Engineer: The target is the PEGA domain-containing protein from Streptococcus suis.

Target sequence: MRVTIHYPKPIKQLSSPKLPLLVDGKIAGTVTQGKILSLPITQSSVTLSIRGDKKSSIQVKDGDRVQII

Starting nanobody, numbered sequentially: EVQLVESGGGLVQPGGSLRLSCAASGFTFSDYYMSWVRQAPGKGLEWIGRIDSDGYPDYNPSLKSLVTISRDNSKNTLYLQMNSLRAEDTATYYCARNRFKFTGENVILVLGMDYWGQGTTVTVSS

Folding the sequences together gives this model.
Amino acid sequence: MRVTIHYPKPIKQLSSPKLPLLVDGKIAGTVTQGKILSLPITQSSVTLSIRGDKKSSIQVKDGDRVQII
Amino acid sequence: EVQLVESGGGLVQPGGSLRLSCAASGFTFSDYYMSWVRQAPGKGLEWIGRIDSDGYPDYNPSLKSLVTISRDNSKNTLYLQMNSLRAEDTATYYCARNRFKFTGENVILVLGMDYWGQGTTVTVSS
């Protein structure tokens, strides 16, 4: 079971910052701006969030495609 | 009302050091990533770096050796320490609040920073 995360890059931005991602509160991967991350999940539905950001989270299911903006 | 107010700018000699501050109000500062961005005269915006709610920074690789970002959540204050300053570091320096969102929709334009301060000017000159 996998979720696809894209962190799109603004057209004129030269840097590629990274975001550490949590699945159900645990470190699960790092997405680089301008790149796509395929993230394995062990349950059919999990909570995806960003480490160090208390304002965003989403419930995701197997096969979901999400963007971080 | 969200407010971000930068301070600590001024005139500094080449090779000097400077610490900028950004005072935040009107929101729960400790919940957010915060960024520093600069704009040299007549140039575009250059992202310097950001720091998460727990104090872990991430930097523009071209600037990483020159800057240190820190925060004090008890004082609602973001800091930028700059060392070994050069004439090309002359710019207006802004702090900004990051607001990340998850979406299933395709987007063409991503800003990532929703509130900006008015800036503080740093001039590096002999």

All structures and outcomes discussed here come from computation, not measurement.

What does Arg50→Met in the binder's CDR2 do?

Analyst: Its predicted effect is negative. Arg50 hydrogen-bonds to target Tyr7 and the Lys18 backbone while resting against Pro17 and Leu19. The mutant has no reliable pose, plausibly because methionine's side chain cannot donate those bonds.

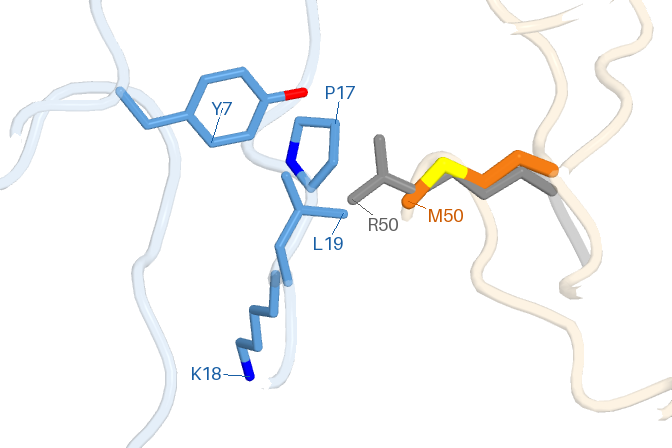
Arg50→Met is shown with the old side chain gray, the new one orange, and target Tyr7, Pro17, Lys18 and Leu19 blue. These views use one predicted model apiece and draw its polar contacts as dashes; only those that persist from model to model count as bonds in the text.

Engineer: And Phe100→Leu in CDR3?

Analyst: The predicted effect is negative. Phe100 sits against a hydrophobic patch of target Leu19, Ile50 and Ile68. Leucine may be too small to cover it, though this design's placement is uncertain.

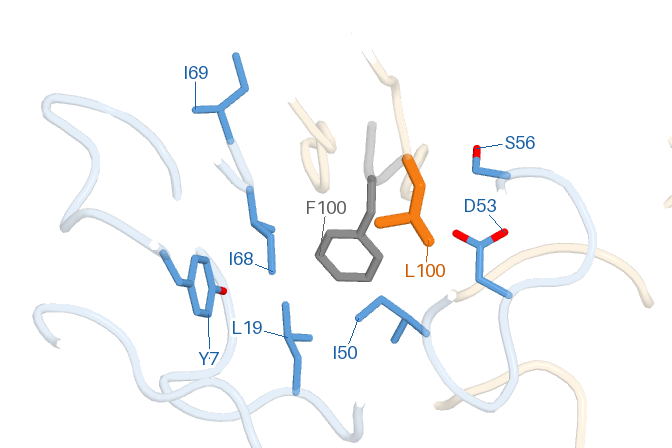
Phe100→Leu is shown near target Leu19, Ile50 and Ile68.

Engineer: What about Phe100→Ile?

Analyst: That is also predicted to be negative, with no dependable pose. Isoleucine branches closer to the backbone than leucine, but apparently neither shape replaces the flat ring.

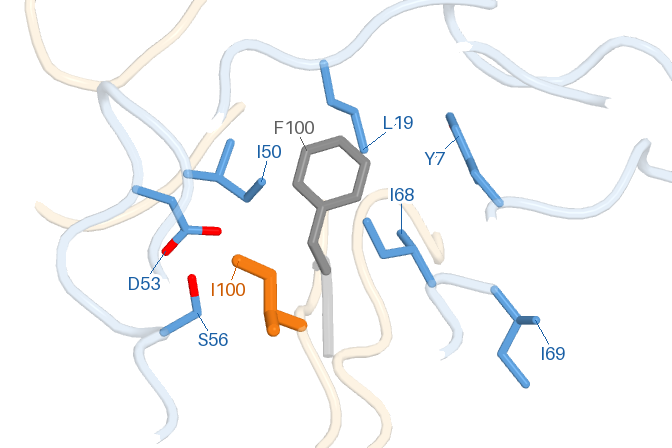
Phe100→Ile appears beside target Leu19, Ile50 and Ile68.

Engineer: How does Val110→Leu in CDR3 fare?

Analyst: The predicted effect is neutral, so the parent sequence stays. Valine rests on target Ile69, whereas leucine makes no consistent contact, suggesting that this touch contributes little.

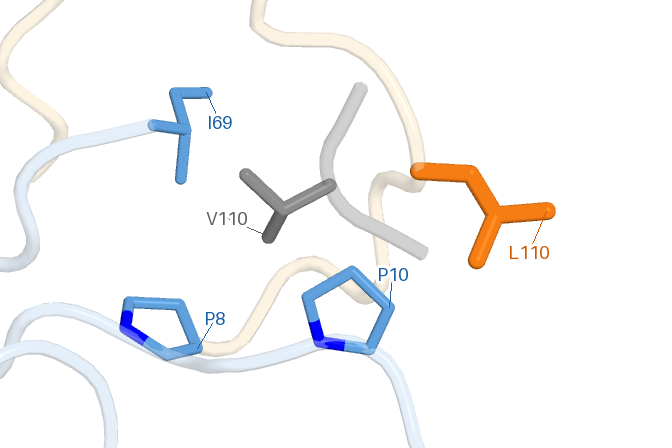
Val110→Leu is drawn with target Pro8, Pro10 and Ile69.

Engineer: What happens with Ser53→Tyr in CDR2?

Analyst: It has a negative predicted effect. Ser53 lies against target Gly52 and hydrogen-bonds to its backbone through both main chain and side chain. Tyrosine yields no trustworthy pose and may be too bulky for so close an approach.

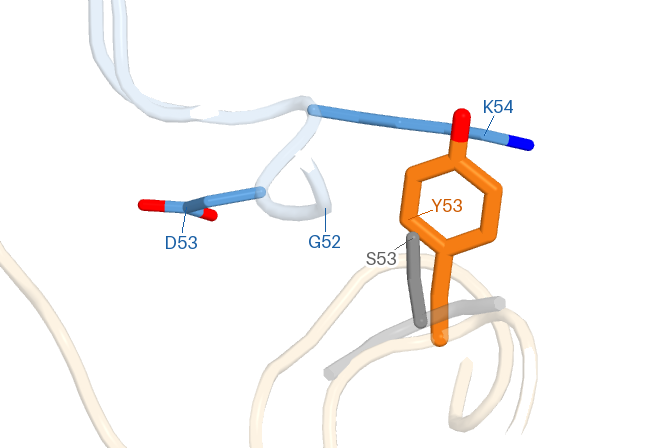
Ser53→Tyr is shown beside target Gly52, Asp53 and Lys54.

Engineer: And Phe100→Val in CDR3?

Analyst: The prediction is negative, and the pose unresolved. All three aliphatic replacements fall short, so the patch around target Ile50 probably needs phenylalanine's size or aromatic face.

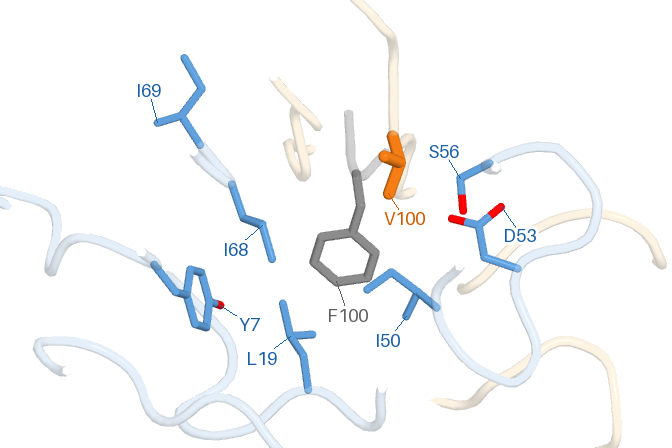
Phe100→Val is drawn with target Leu19, Ile50 and Ile68.

Engineer: What does Phe102→Gln do in the same loop?

Analyst: Its predicted effect is negative. Phe102 nestles among target Leu48, Ser49, Ile50, Ser56, Ser57, Ile58 and Ile68. The mutant cannot be placed reliably, but a polar amide likely suits those leucine and isoleucine side chains poorly.

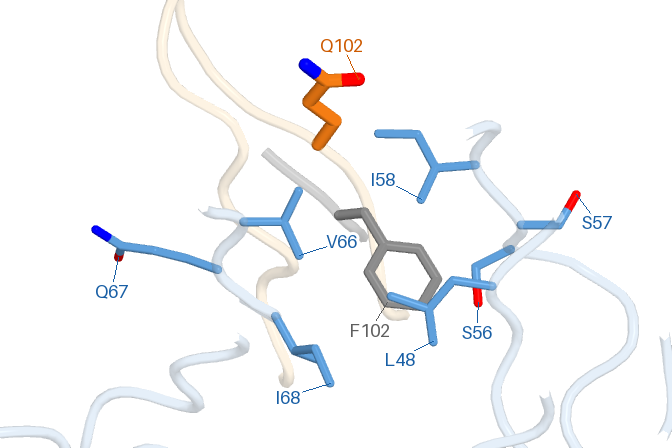
Phe102→Gln is overlaid on the parent's pose near target Leu48, Ile58 and Ile68.

Engineer: And next door, Thr103→Ser?

Analyst: This design comes out neutral in the prediction and is not kept. Thr103 pairs backbones with target Gln67 and touches Ile69, while serine only grazes Ile58 in a shifted pose. Binder Tyr33 loses target Leu19, and binder Arg50 loses Tyr7 and Pro17. Perhaps in compensation, binder Val107 engages target Val66 and Gln67, and binder Ile108 meets Ile69.

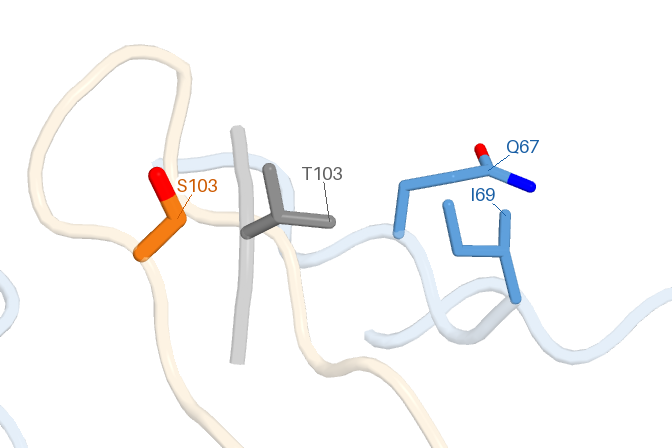
Thr103→Ser appears with target Gln67 and Ile69.

Engineer: How about Arg50→Leu in CDR2?

Analyst: The predicted effect is negative, with no settled pose. As with methionine, a hydrophobic side chain seems a poor substitute for arginine's hydrogen bonds to target Tyr7 and Lys18.

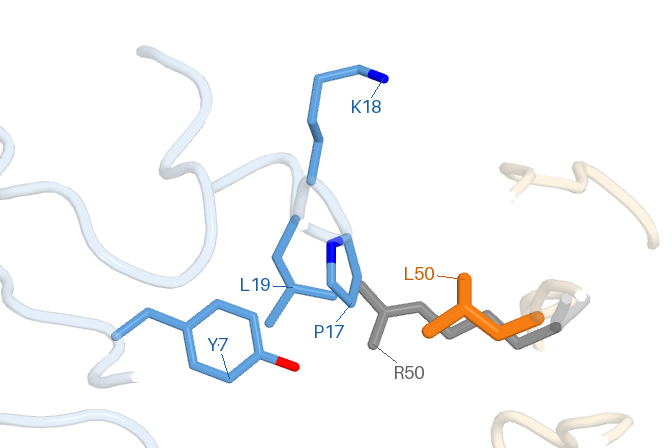
Arg50→Leu is shown near target Tyr7, Pro17, Lys18 and Leu19.

Engineer: What comes of Tyr33→Phe in CDR1?

Analyst: A negative predicted effect. Tyr33 contacts target Leu19, Ile50, Gly52 and Asp53 and hydrogen-bonds to the Arg51 backbone. Phenylalanine lacks only the hydroxyl, yet its pose is uncertain, which suggests that bond matters.

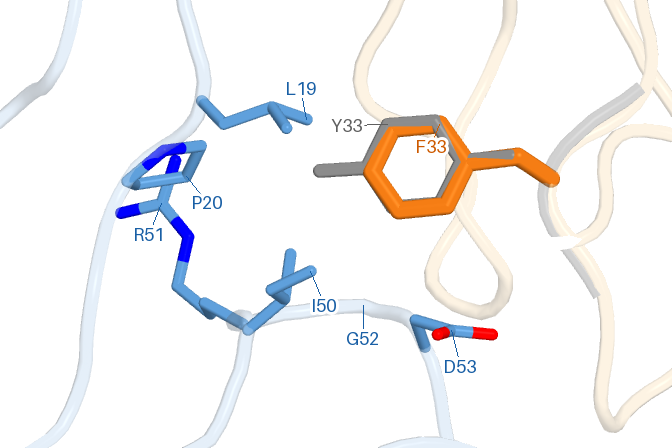
Tyr33→Phe is drawn with target Leu19, Ile50, Arg51 and Gly52.

Engineer: And Asn106→Lys in CDR3?

Analyst: The effect is predicted to be negative. Asn106 hydrogen-bonds to target Gln67. The longer, charged lysine may fit poorly there, but without a reliable pose the cause is unclear.

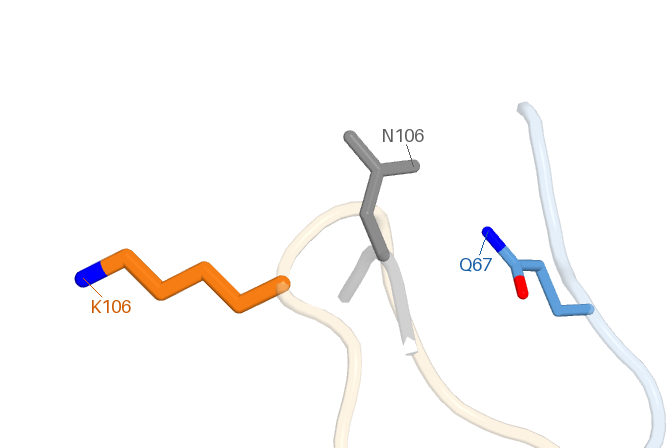
Asn106→Lys is overlaid on the parent's pose beside target Gln67.

Engineer: What about Gly104→Arg in CDR3?

Analyst: The predicted effect is positive, and this design becomes the parent sequence. Glycine only brushes target Arg65. Arginine lies against target Ile58, hydrogen-bonds to the Gln59 backbone and forms a salt bridge with Asp64. Its long stem and charged tip appear to suit a hydrophobic surface with an acid beside it.

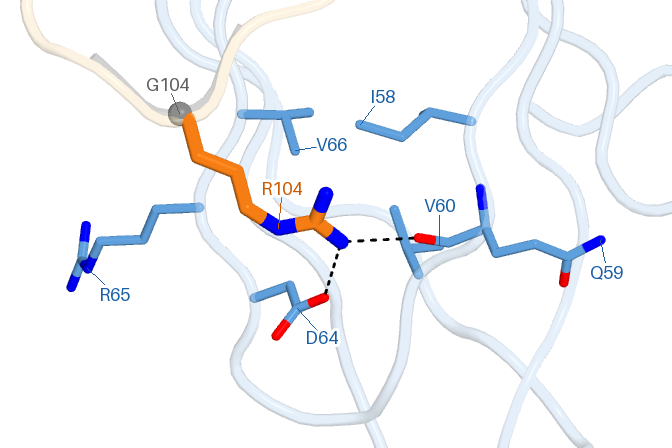
Gly104→Arg is shown with target Ile58, Gln59 and Asp64.

Engineer: How does the neighboring Glu105→Gly fare?

Analyst: It is positive in the prediction and is carried forward. Glutamate scarcely reaches target Gln67, whereas glycine's backbone hydrogen-bonds to it, and binder Asn106 gives up its own bond to that residue. Glycine's flexibility may let the loop turn more comfortably.

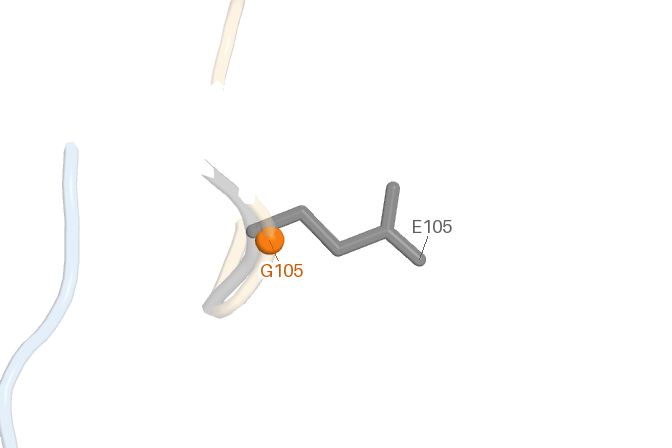
Glu105→Gly is shown with no target residue close enough to draw.

Engineer: And Arg104→Ser?

Analyst: The predicted effect is strongly negative, so arginine stays. Serine merely skims target Arg65 and Val66, without the contacts to Ile58, Gln59 and Asp64. Like glycine, it presumably lacks the reach and charge for them.

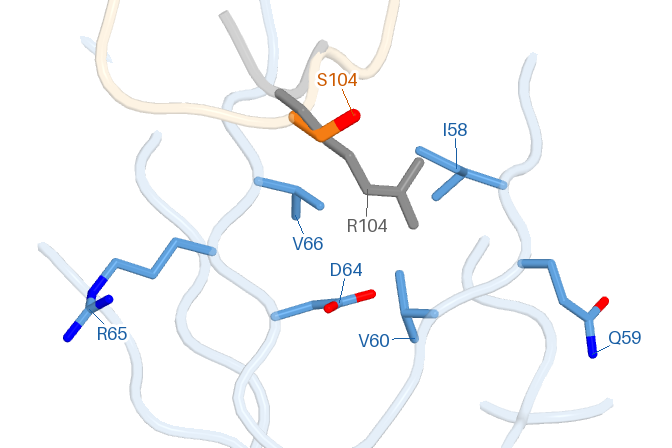
Arg104→Ser appears near target Ile58, Gln59, Asp64, Arg65 and Val66.

Engineer: What does Val110→Ser do in CDR3?

Analyst: Its predicted effect is positive, and it joins the parent sequence. By now valine only grazes target Pro10, and serine is similarly marginal at Pro10 and Ile69. The contacts do not explain the gain.

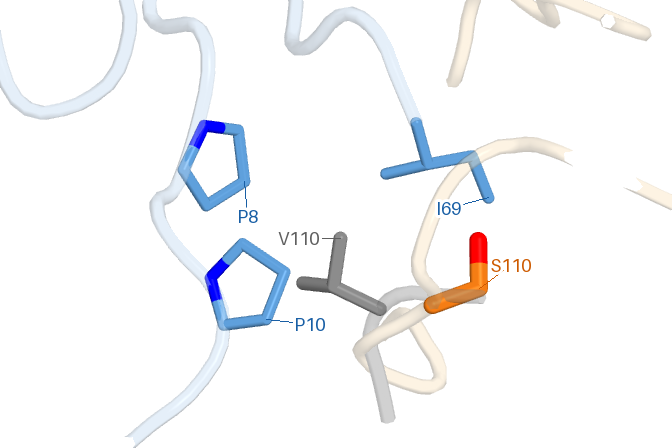
Val110→Ser is drawn with target Pro8, Pro10 and Ile69.

Engineer: How about Asp58→Met in CDR2?

Analyst: The prediction is negative. Aspartate hydrogen-bonds to the target's Lys18 backbone, while methionine leans on Pro17 and Lys18. Binder Trp47 gains target Leu14 and Ser16, and binder Arg50 bonds to Ser16 but loses Tyr7, Pro17 and Lys18. The added packing apparently cannot repay the disrupted hydrogen bonds.

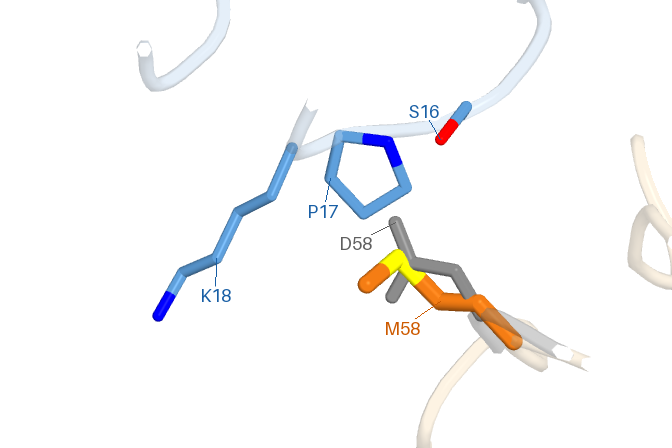
Asp58→Met is shown beside target Ser16, Pro17 and Lys18.

Engineer: And Leu109→Ala in CDR3?

Analyst: This mutation has a positive predicted effect and is kept. Leucine hardly meets target Pro8, but alanine settles against Pro8, Lys9 and Pro10. The binder's Ser110 backbone also bonds to target Gln33, and binder Leu111 reaches target Gln13. The smaller side chain probably lets this stretch draw closer.

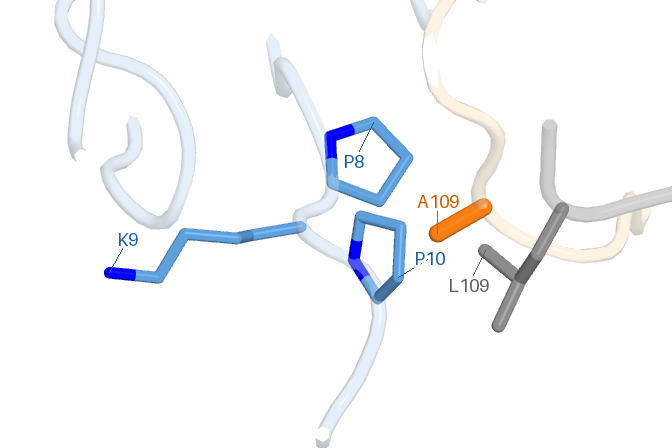
Leu109→Ala appears with target Pro8, Lys9 and Pro10.

Engineer: What happens with Arg99→Lys in CDR3?

Analyst: The predicted effect is neutral, leaving the parent sequence unchanged. Arg99 hydrogen-bonds to target Ser56, while lysine just brushes Ile69, so that bond seems dispensable.

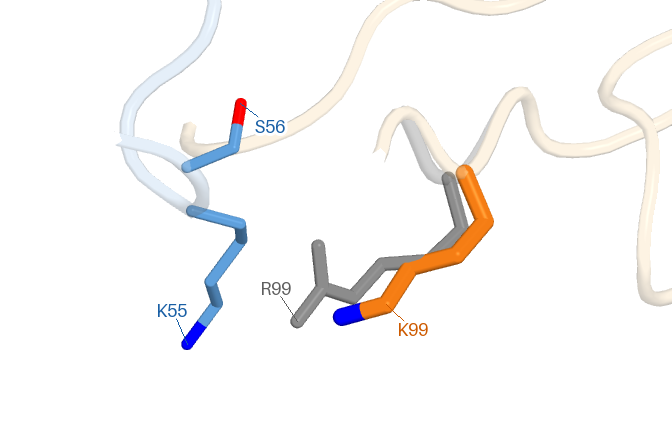
Arg99→Lys is drawn near target Lys55 and Ser56.

Engineer: And Asp31→Trp in CDR1?

Analyst: It is predicted to be neutral and is not adopted. Tryptophan keeps the backbone bond to target Lys54 and the packing against Lys54 and Lys55. The salt bridge to Lys55 goes, as does binder Arg99's bond to target Ser56. Either these add little or the broad ring offsets their loss.

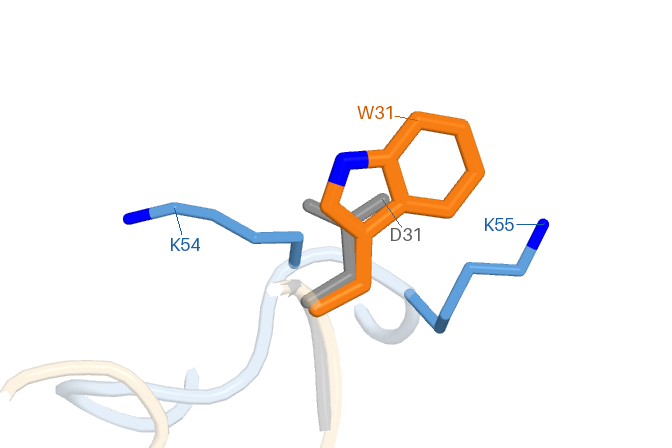
Asp31→Trp is shown beside target Lys54 and Lys55.

Engineer: Which design is best overall?

Analyst: The one carrying Gly104→Arg, Glu105→Gly, Leu109→Ala and Val110→Ser. It is predicted to be far better than the start, with a confidently modelled interface.

Its sequence: EVQLVESGGGLVQPGGSLRLSCAASGFTFSDYYMSWVRQAPGKGLEWIGRIDSDGYPDYNPSLKSLVTISRDNSKNTLYLQMNSLRAEDTATYYCARNRFKFTRGNVIASLGMDYWGQGTTVTVSS

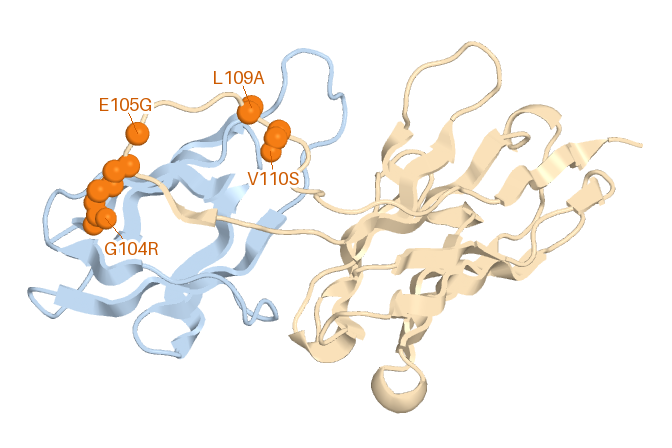
The final complex shows the target in pale blue, the binder in pale orange, and side chains that differ from the start as orange spheres.

Engineer: What does this target want from a binder?

Analyst: The predictions favor phenylalanines at binder positions 100 and 102, against the hydrophobic strands around target Ile50 and Ile68, and a long, positive arginine at 104 reaching target Asp64. They also favor hydrogen bonds to the target's backbone from binder Tyr33, Arg50, Ser53 and Asp58. Further along CDR3, they prefer small residues: glycine at 105, alanine at 109 facing the target's Pro8 to Pro10 loop, and serine at 110.

Binder positions 31, 99 and 103 tolerate the one replacement tried at each. The predictions argue against aliphatic residues at 100, glutamine at 102, a short side chain at 104, a bulky ring at 53 and lysine at 106, and against trading the polar groups at 33, 50 or 58 for hydrophobic contact alone.